# Designing a minibinder for the histidine site of a HIT family protein

Histidine gives this target its character: HIT stands for histidine triad, and two of those histidines lie within reach of the binder studied here. Around them are a serine-bearing loop, an aspartate, a greasy pocket and an exposed methionine. The target is a HIT family protein from Bacillales, and the binder is a small helical protein of 75 residues.

Every structure and every outcome below is computed by a structure prediction model; none has been tested in an experiment.

Target sequence: MTSCVFCKIVEGSLPSEKIYEDEHVVAFMNIMPVTKGHVLLIPKNHRENIYDMTEEEASNLFAVAPKIANILKEEFNPAGMNLLQNNGSHADQSVFHFHLHFIPRFDETDGYSSNWNPKVEEFTQDRIKEIAVQIRNRFGQE

Starting binder: SEEAREEAREFLREFIEEYPDQLSEGEIRRMEEIIDSDPENIEDQVELVLFMKAEFDRPMREFYERFRRWARRRQ

The predicted pose of the binder on its target:
Amino acid sequence: MTSCVFCKIVEGSLPSEKIYEDEHVVAFMNIMPVTKGHVLLIPKNHRENIYDMTEEEASNLFAVAPKIANILKEEFNPAGMNLLQNNGSHADQSVFHFHLHFIPRFDETDGYSSNWNPKVEEFTQDRIKEIAVQIRNRFGQE
Amino acid sequence: SEEAREEAREFLREFIEEYPDQLSEGEIRRMEEIIDSDPENIEDQVELVLFMKAEFDRPMREFYERFRRWARRRQ
Repeated sequence: MTSCVFCKIVEGSLPSEKIYEDEHVVAFMNIMPVTKGHVLLIPKNHRENIYDMTEEEASNLFAVAPKIANILKEEFNPAGMNLLQNNGSHADQSVFHFHLHFIPRFDETDGYSSNWNPKVEEFTQDRIKEIAVQIRNRFGQE
Repeated sequence: SEEAREEAREFLREFIEEYPDQLSEGEIRRMEEIIDSDPENIEDQVELVLFMKAEFDRPMREFYERFRRWARRRQ
């Protein structure tokens, strides 16, 4: 999209603190970080989210992701790291240009937390097996 | 346009006012610096700031969506 802020960062018309760039991807600092070292990694081509990424683009992006994660680990020695990628507004995607968050974690004062509530009563072992069969069958229809 | 830039500044002022307990002093200072410097690309800078908060805080998502609707109507 001509109005995409991440495309403008890729093109250089919107300033950013880039920390990595190659032919396929760029990584830059989040300007409203939730922790020290909060980085975004994006493809240079405008792909809205995981459903629009090609296999080649995903491969190129994830070839870089461990490099960034290890540099952040070595530089800041975090206690852990979350990699977060959202697809769709209901899953909290707010800019529709694929972006992978790197969120180094240090302690309970971090500006990020995740919550989930397992639904083990709804998803019994038998139900899980049924769902797995449905998924496997979709791969067989390719 | 100068009108669009003033409206973008007003979005940031409203954001600061609407979420006083959810924004750190540093975050507020960053937003105030954007307002005061009034850069040529202020609409894009406002979007980056609001997006960054919207991905991690559902109540702030509604504010960001208001901004995006305003931006789409003008484009």

Each step makes two mutations in the best design so far, called the parent.

## Beside the histidines

What happens if Glu55, in the middle of binder helix 3, becomes aromatic through E55Y, while R30E flips a charge on helix 2? In the parent, Glu55 hydrogen-bonds to the target's Ser94, His99 and His101. Arg30 only grazes the target's Ile31 and Met32.

Prediction: computed binding goes down sharply, and the parent stays. The model finds no reliable placement for either new side chain. Tyrosine lacks glutamate's negative charge, which probably matters beside two histidines, but R30E may share the blame.

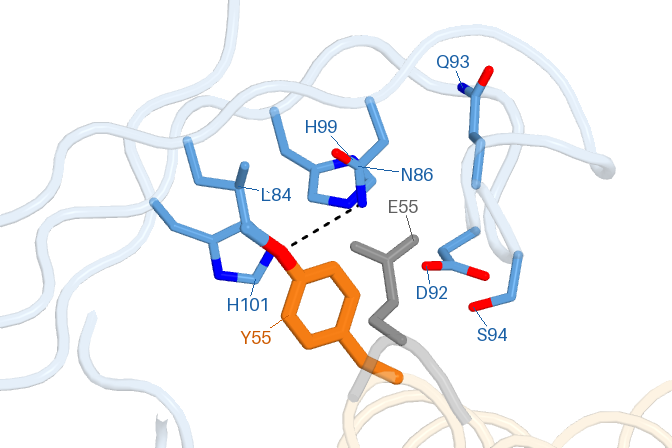
E55Y, with the old side chain in gray, the new one in orange and target residues including Ser94, His99 and His101 in blue. Throughout, dashed lines are the polar contacts of just the one model drawn; some don't hold up in repeat predictions, and the text doesn't count them.

Can a close relative of glutamate do the job? E55Q keeps the length and polarity but drops the charge. It comes with R30N, which removes the charge from Arg30 and its light touch on the target's Ile31 and Met32.

Prediction: predicted binding is again greatly reduced, so the parent is kept. No dependable new contacts can be read. The result fits a need for negative charge at position 55, although the two mutations are not separated.

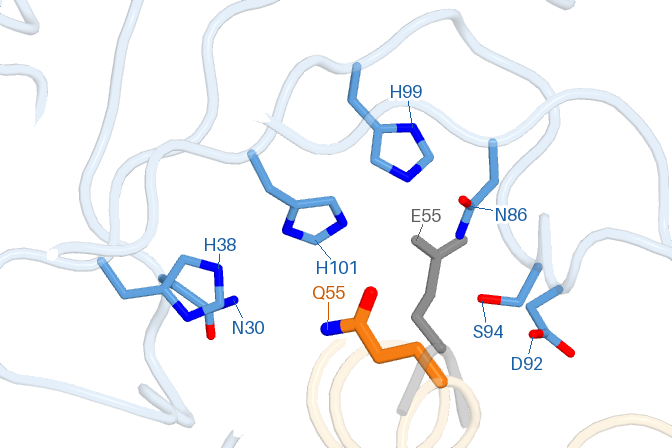
E55Q, laid onto the earlier design's pose, with target residues including Ser94, His99 and His101.

## The greasy face and the aspartate

Could a larger side chain serve on the greasy side of helix 3? L48Y replaces a leucine that packs against the target's Val5, Phe6, Ile9, Leu14 and Ile31. Next to it, E47R reverses the charge of a residue resting on Val5.

Prediction: predicted binding is essentially unchanged, and the parent carries on. Tyr48 keeps Phe6, Ile9 and Ile31, loses Val5 and Leu14, and hydrogen-bonds to the target's backbone at Met29 and Ile31. Arg47 still rests on Val5. The new hydrogen bonds may offset the lost packing.

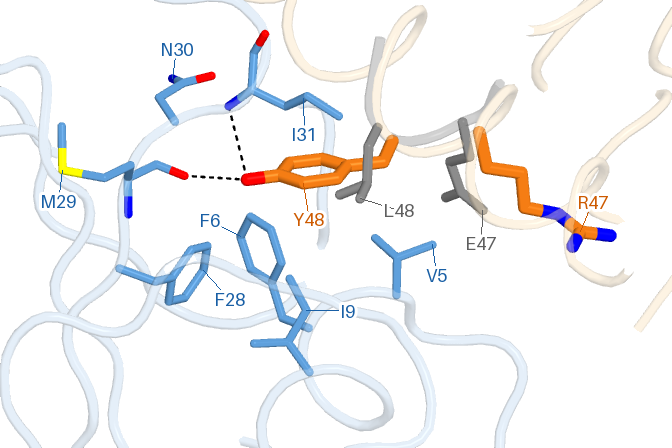
L48Y and E47R, with target residues including Val5, Phe6, Ile9 and Ile31.

Does the site need Arg61 on helix 4? R61N removes a side chain that forms a salt bridge with the target's Asp92 and hydrogen-bonds to the backbone of Ser89. V49I also enlarges a helix 3 valine that packs on the target's Met32.

Prediction: computed binding goes down, and the parent remains. Neither replacement has a trustworthy position. Asparagine cannot supply the positive charge that faced Asp92, a likely part of the loss, but V49I cannot be ruled out.

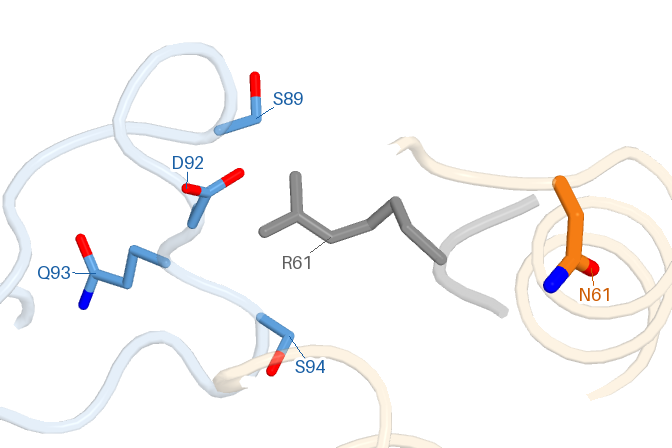
R61N, laid onto the earlier design's pose, with target residues Ser89, Asp92, Gln93 and Ser94.

Can branched or shorter greasy residues fill in for Phe56 and Met52? Phe56, on helix 3, sits in a pocket formed by the target's Val34, His38, Leu84, His101, Ile103 and Tyr112. Met52, one turn earlier, packs on Asn30 and Met32. The mutations are F56I and M52L.

Prediction: predicted binding is reduced, leaving the parent in place. The new contacts are too uncertain to describe. Isoleucine is smaller than phenylalanine and has no aromatic ring, so it may fill the pocket poorly; M52L leaves that unproven.

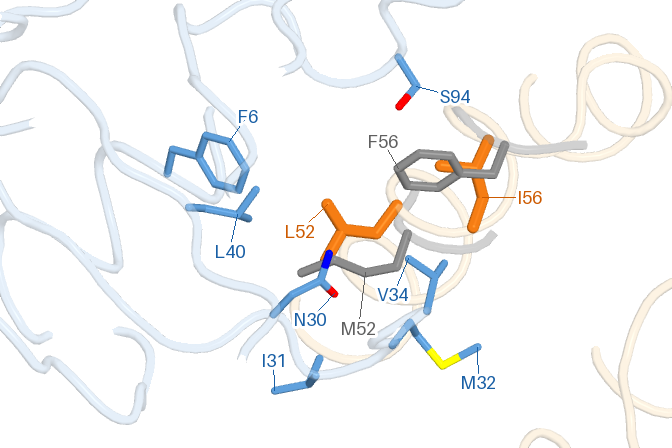
F56I and M52L, with target residues including Phe6, Asn30, Met32 and Val34.

## Glu55 and its neighbours

If negative charge matters at position 55, is aspartate enough? E55D keeps the charge on a shorter side chain, giving it less reach toward the target's Ser94, His99 and His101. N41L, in the loop before helix 3, makes a residue that packs on the target's Leu14 greasier.

Prediction: computed binding goes down, and the parent is retained. The model gives no firm picture of either residue. Lost reach at position 55 is a reasonable suspect, but N41L may contribute.

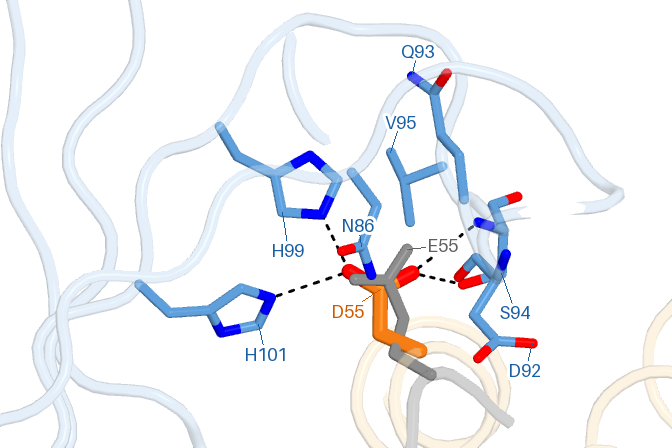
E55D, with target residues including Asn86, Ser94, His99 and His101.

What if a histidine faces the target's histidines? E55H makes that swap, giving up glutamate's hydrogen bonds to Ser94, His99 and His101. K53E turns a lysine that packs on the target's Met32 into an acid.

Prediction: predicted binding falls a long way, and the parent is unchanged. Neither side chain settles convincingly. Histidine is polar but does not bring glutamate's negative charge, which may explain part of the drop. K53E also alters the local charge.

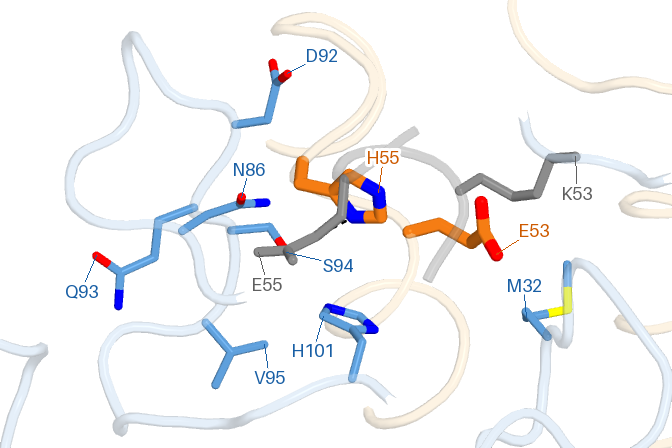
E55H and K53E, with target residues including Met32, Ser94 and His101.

Can grease replace polarity here? E55M puts a flexible, uncharged side chain where glutamate bonded to the target's Ser94, His99 and His101. L48V trims the leucine that packs against Val5, Phe6, Ile9, Leu14 and Ile31.

Prediction: computed binding drops heavily, so the parent stands. No new contact is clear enough to report. Methionine offers little to polar partners and valine covers less surface; either could be responsible.

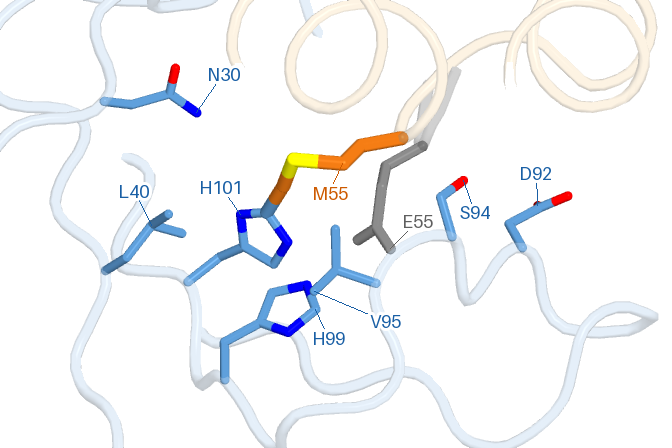
E55M, with target residues including Asn30, Ser94, His99 and His101.

## Around Ser94, Leu14 and Asp92

Is a large aromatic useful at position 51? Phe51, on helix 3, packs against the target's Phe6, Leu40, Ser94, Val95 and His99. F51A cuts it back to a methyl group. E43L changes a residue with no steady target contact.

Prediction: predicted binding is greatly improved, and this design becomes the parent. Ala51 now hydrogen-bonds to Ser94 through its own backbone, and Met52 reaches Phe6. Removing bulk may let the helix sit better, but much packing is also lost, so the contacts do not fully explain the gain. Nor is E43L's share known.

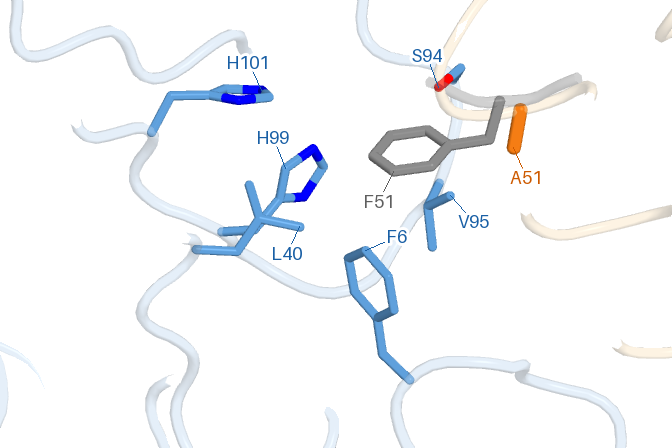
F51A, with target residues including Phe6, Leu40, Ser94 and His99.

Can the greasy patch accept a small polar residue? In the new parent, Leu48 packs on the target's Phe6 and Ile31, while Asn41 lightly touches Ser13, Leu14 and Pro15. The mutations are L48S and N41D.

Prediction: computed binding goes down by a wide margin, and the parent holds. Ser48 makes only faint contact with Val5, Leu14 and Ile31, though Asp41 packs on Leu14. A short polar side chain is probably a poor match for this greasy patch, with N41D as a possible second cause.

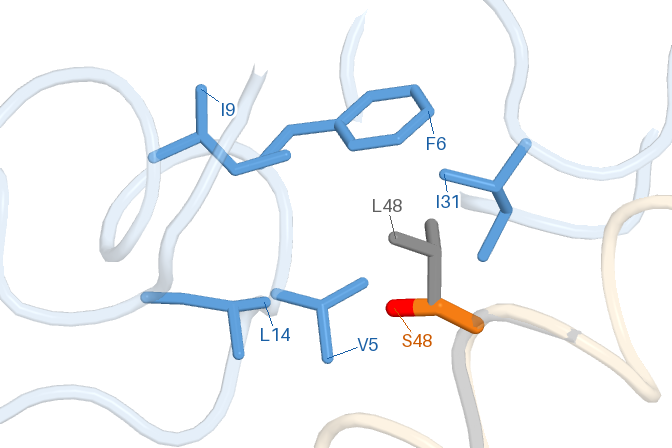
L48S, with target residues Val5, Phe6, Ile9, Leu14 and Ile31.

What does Arg58 contribute? It sits on helix 4 and forms a salt bridge with the target's Asp92. R58P removes it, while L50I reshapes a helix 3 residue that has no steady target contact.

Prediction: predicted binding is reduced, and the parent goes forward. Pro58 touches nothing steadily, and Tyr64 loses its hydrogen bond to the backbone of Ser94. Leu48 gains packing on Val5, Ile9 and Leu14, evidently without making up the difference. The missing positive charge opposite Asp92 is a likely factor, though L50I is not excluded.

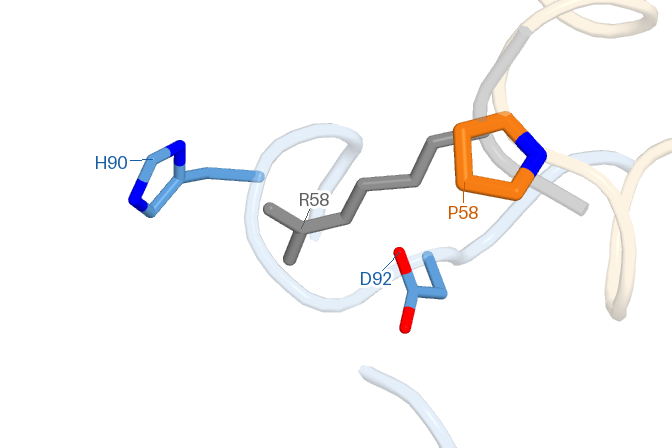
R58P, with target residues His90 and Asp92.

## The aromatic pocket and Met32

Can leucine take over Phe56's pocket if an aromatic is added nearby? F56L shrinks the side chain among the target's Val34, His38, Leu84, His101, Ile103 and Tyr112. K53F puts a ring where lysine packs on Met32.

Prediction: computed binding falls steeply, and the parent is not replaced. Leu56 keeps only Val34 from the pocket, while Phe53 still packs on Met32. Leucine is probably too small to fill the space, although K53F could also do harm.

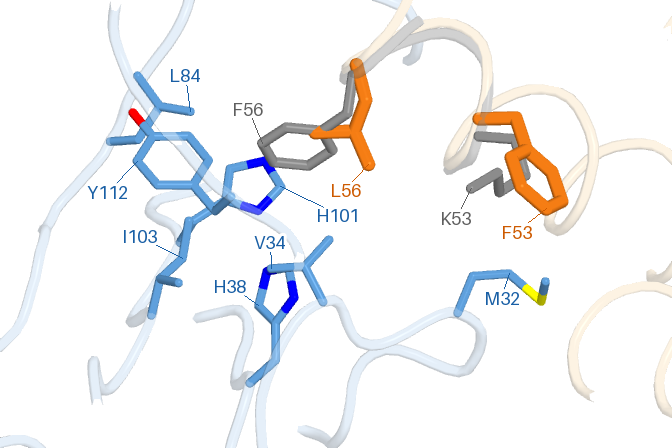
F56L and K53F, with target residues including Met32, Val34, His38 and Tyr112.

Does isoleucine fare differently in this parent? F56I is paired with L48V, which trims the leucine on the target's Phe6 and Ile31.

Prediction: predicted binding is severely reduced, so the parent persists. Ile56 keeps only Val34 of Phe56's six pocket partners. Val48 holds Ile31 and gains Val5 but loses Phe6, and Glu55 loses a hydrogen bond to Ser94. Two smaller side chains probably leave greasy surface uncovered, in shares that cannot be assigned.

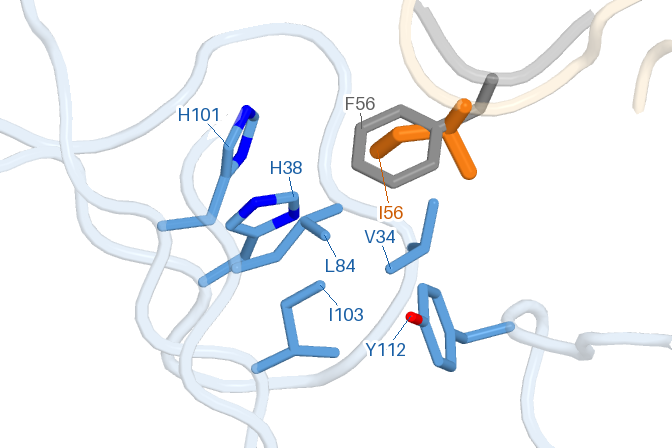
F56I, with target residues including Val34, His38, Leu84 and Tyr112.

Would position 51 welcome a medium-sized greasy residue? A51L enlarges the alanine whose backbone bonds to the target's Ser94. M52Q makes a methionine that packs on Phe6, Asn30 and Met32 polar.

Prediction: computed binding goes down dramatically, and the parent survives. Leu51 keeps the backbone hydrogen bond and adds packing on Ser94 and Val95. Gln52 loses Phe6 but bonds to the backbone of Ile31, while Tyr64 loses Ser94. Added bulk at position 51 may push the helices out of place; M52Q is an equally open suspect.

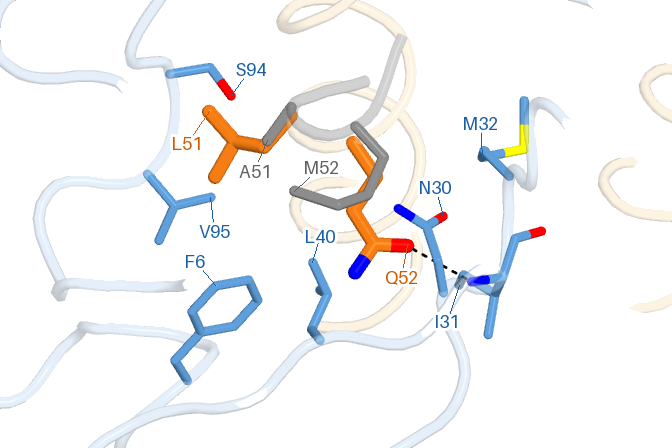
M52Q and A51L, with target residues including Phe6, Met32, Ser94 and Val95.

## The loop by Leu14

What suits the loop before helix 3? N41T replaces an asparagine that only brushes the target's Ser13, Leu14 and Pro15. On helix 2, E27D shortens an acid that packs on Met32.

Prediction: predicted binding is improved, and this design is the new parent. Thr41 packs on Leu14, and Asp27 stays on Met32. The binder's Met31 also reaches Met32, Asp44 reaches Val5, and Glu55 shifts its bonding toward the backbone of Ser94. Threonine's methyl group may suit Leu14, but E27D could equally matter.

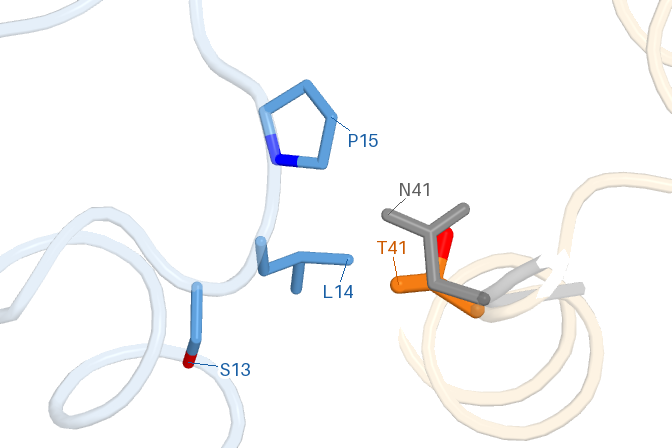
N41T, with target residues Ser13, Leu14 and Pro15.

## The pocket and its surroundings

Can a polar side chain live in Phe56's pocket? F56Q tests it against the target's Val34, His38, Leu84, His101, Ile103 and Tyr112. E25D shortens a helix 2 residue with no steady target contact.

Prediction: predicted binding is about level, and the parent keeps its place. Gln56 retains only Val34 but hydrogen-bonds to the backbone of Met32, and Glu55 bonds to the backbone of Val95. Those polar contacts may compensate for the lost packing.

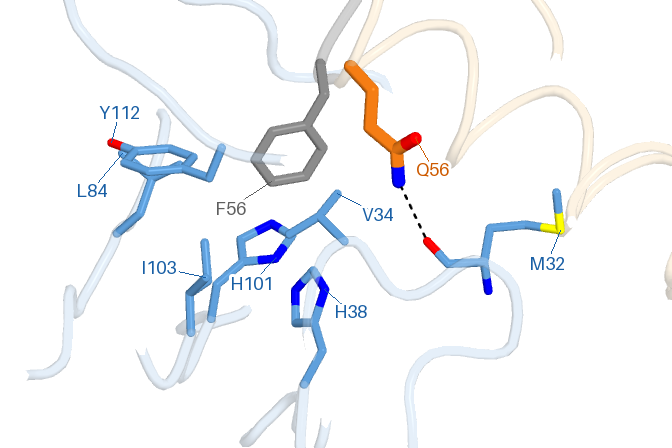
F56Q, with target residues including Met32, Val34, His38 and Tyr112.

Does F56Q behave the same with a different partner? Here the same pocket residue changes alongside E62P, on helix 4, where the glutamate has no steady target contact.

Prediction: computed binding shows no real change, and the parent continues. Gln56 again keeps Val34 and bonds to the backbone of Met32. Met52 loses Phe6, and the binder's Met31 loses Met32. The same polar compensation is plausible.

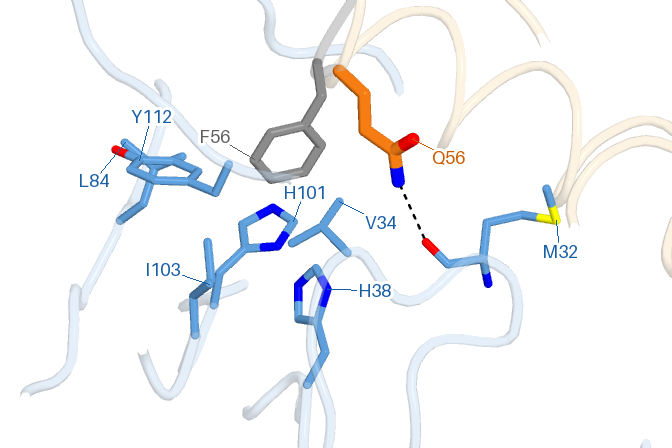
F56Q, with E62P also present in the design, and target residues including Met32, Val34, Leu84 and His101.

How much side chain does position 49 need? V49A trims a valine that packs on the target's Ile31 and Met32. R29E reverses a charge on helix 2 that has no steady target contact.

Prediction: predicted binding is unchanged within the model's resolution, so the parent stays. Ala49 keeps Met32 and loses Ile31. The trimmed contact is probably minor, unless R29E hides a small cost.

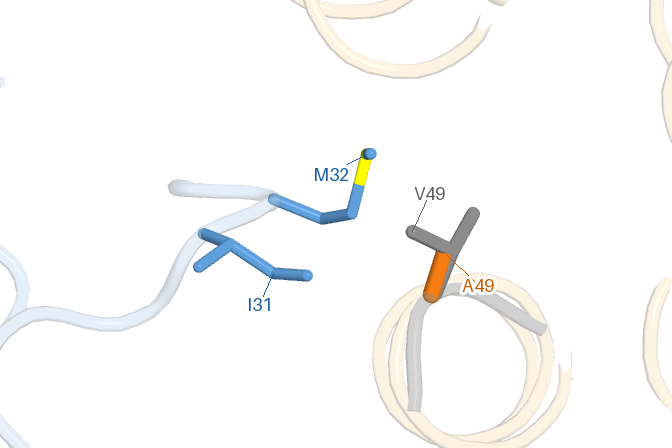
V49A, with target residues Ile31 and Met32.

What if the pocket and the aspartate contact change together? F56L shrinks the pocket residue, and R61N removes the arginine that bridges to the target's Asp92 and touches Ser89.

Prediction: computed binding plunges, and the parent remains. Leu56 keeps only Val34 and Tyr112, Asn61 makes no steady contact, and Glu55 loses bonds to the backbone of Ser94 and to His101. Poorer pocket filling and a missing positive charge both fit, in unknown proportion.

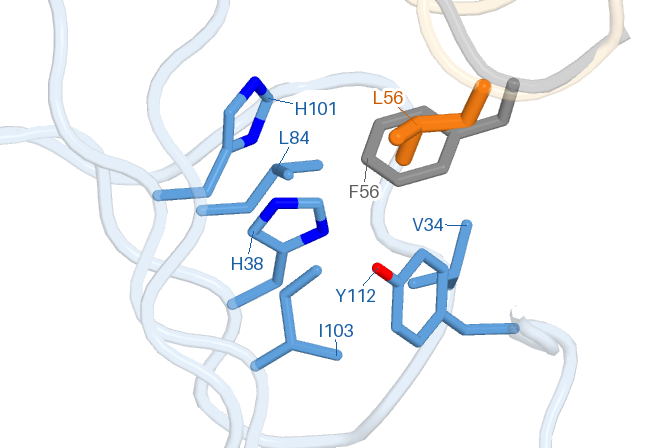
F56L, with target residues including Val34, His38, Leu84 and Tyr112.

## The best design

The overall best is the parent carrying E27D, N41T, E43L and F51A. Its predicted binding is far better than the starting binder's.

Final binder: SEEAREEAREFLREFIEEYPDQLSEGDIRRMEEIIDSDPETILDQVELVLAMKAEFDRPMREFYERFRRWARRRQ

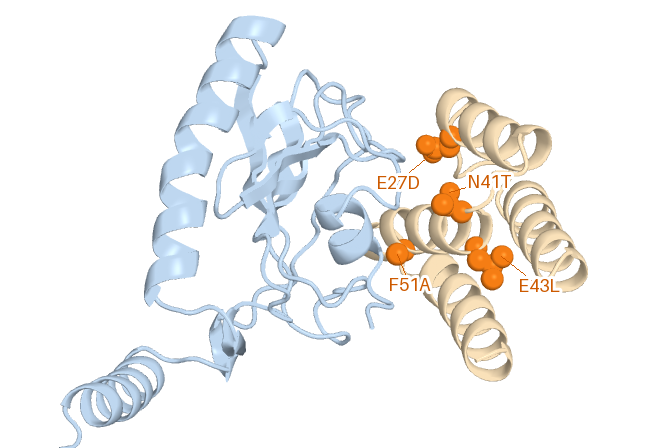
The whole final complex, with the target in pale blue, the binder in pale orange and the side chains that differ from the start as orange spheres.

## What this target wants from a binder

The predictions favor a negative charge with glutamate's reach at position 55, facing Ser94, His99 and His101. Tyrosine, glutamine, aspartate, histidine and methionine all coincide with losses, though always beside a second mutation.

Position 56 favors phenylalanine in the pocket. Leucine and isoleucine accompany losses in every pairing, while glutamine holds level twice, apparently by bonding to the backbone of Met32. The thing to avoid is a smaller greasy residue that gives nothing back.

Position 48 wants a sizeable side chain against Phe6 and Ile31: leucine works, tyrosine holds level, and valine and serine appear only in poorer designs. Arginines at 58 and 61 suit Asp92, and losing either coincides with weaker predicted binding.

Small looks best at 51, and threonine is favored at 41, though both gains came in pairs. Methionine at 52 is the safer choice over leucine or glutamine, with the same caution. Position 49 seems more forgiving of trimming.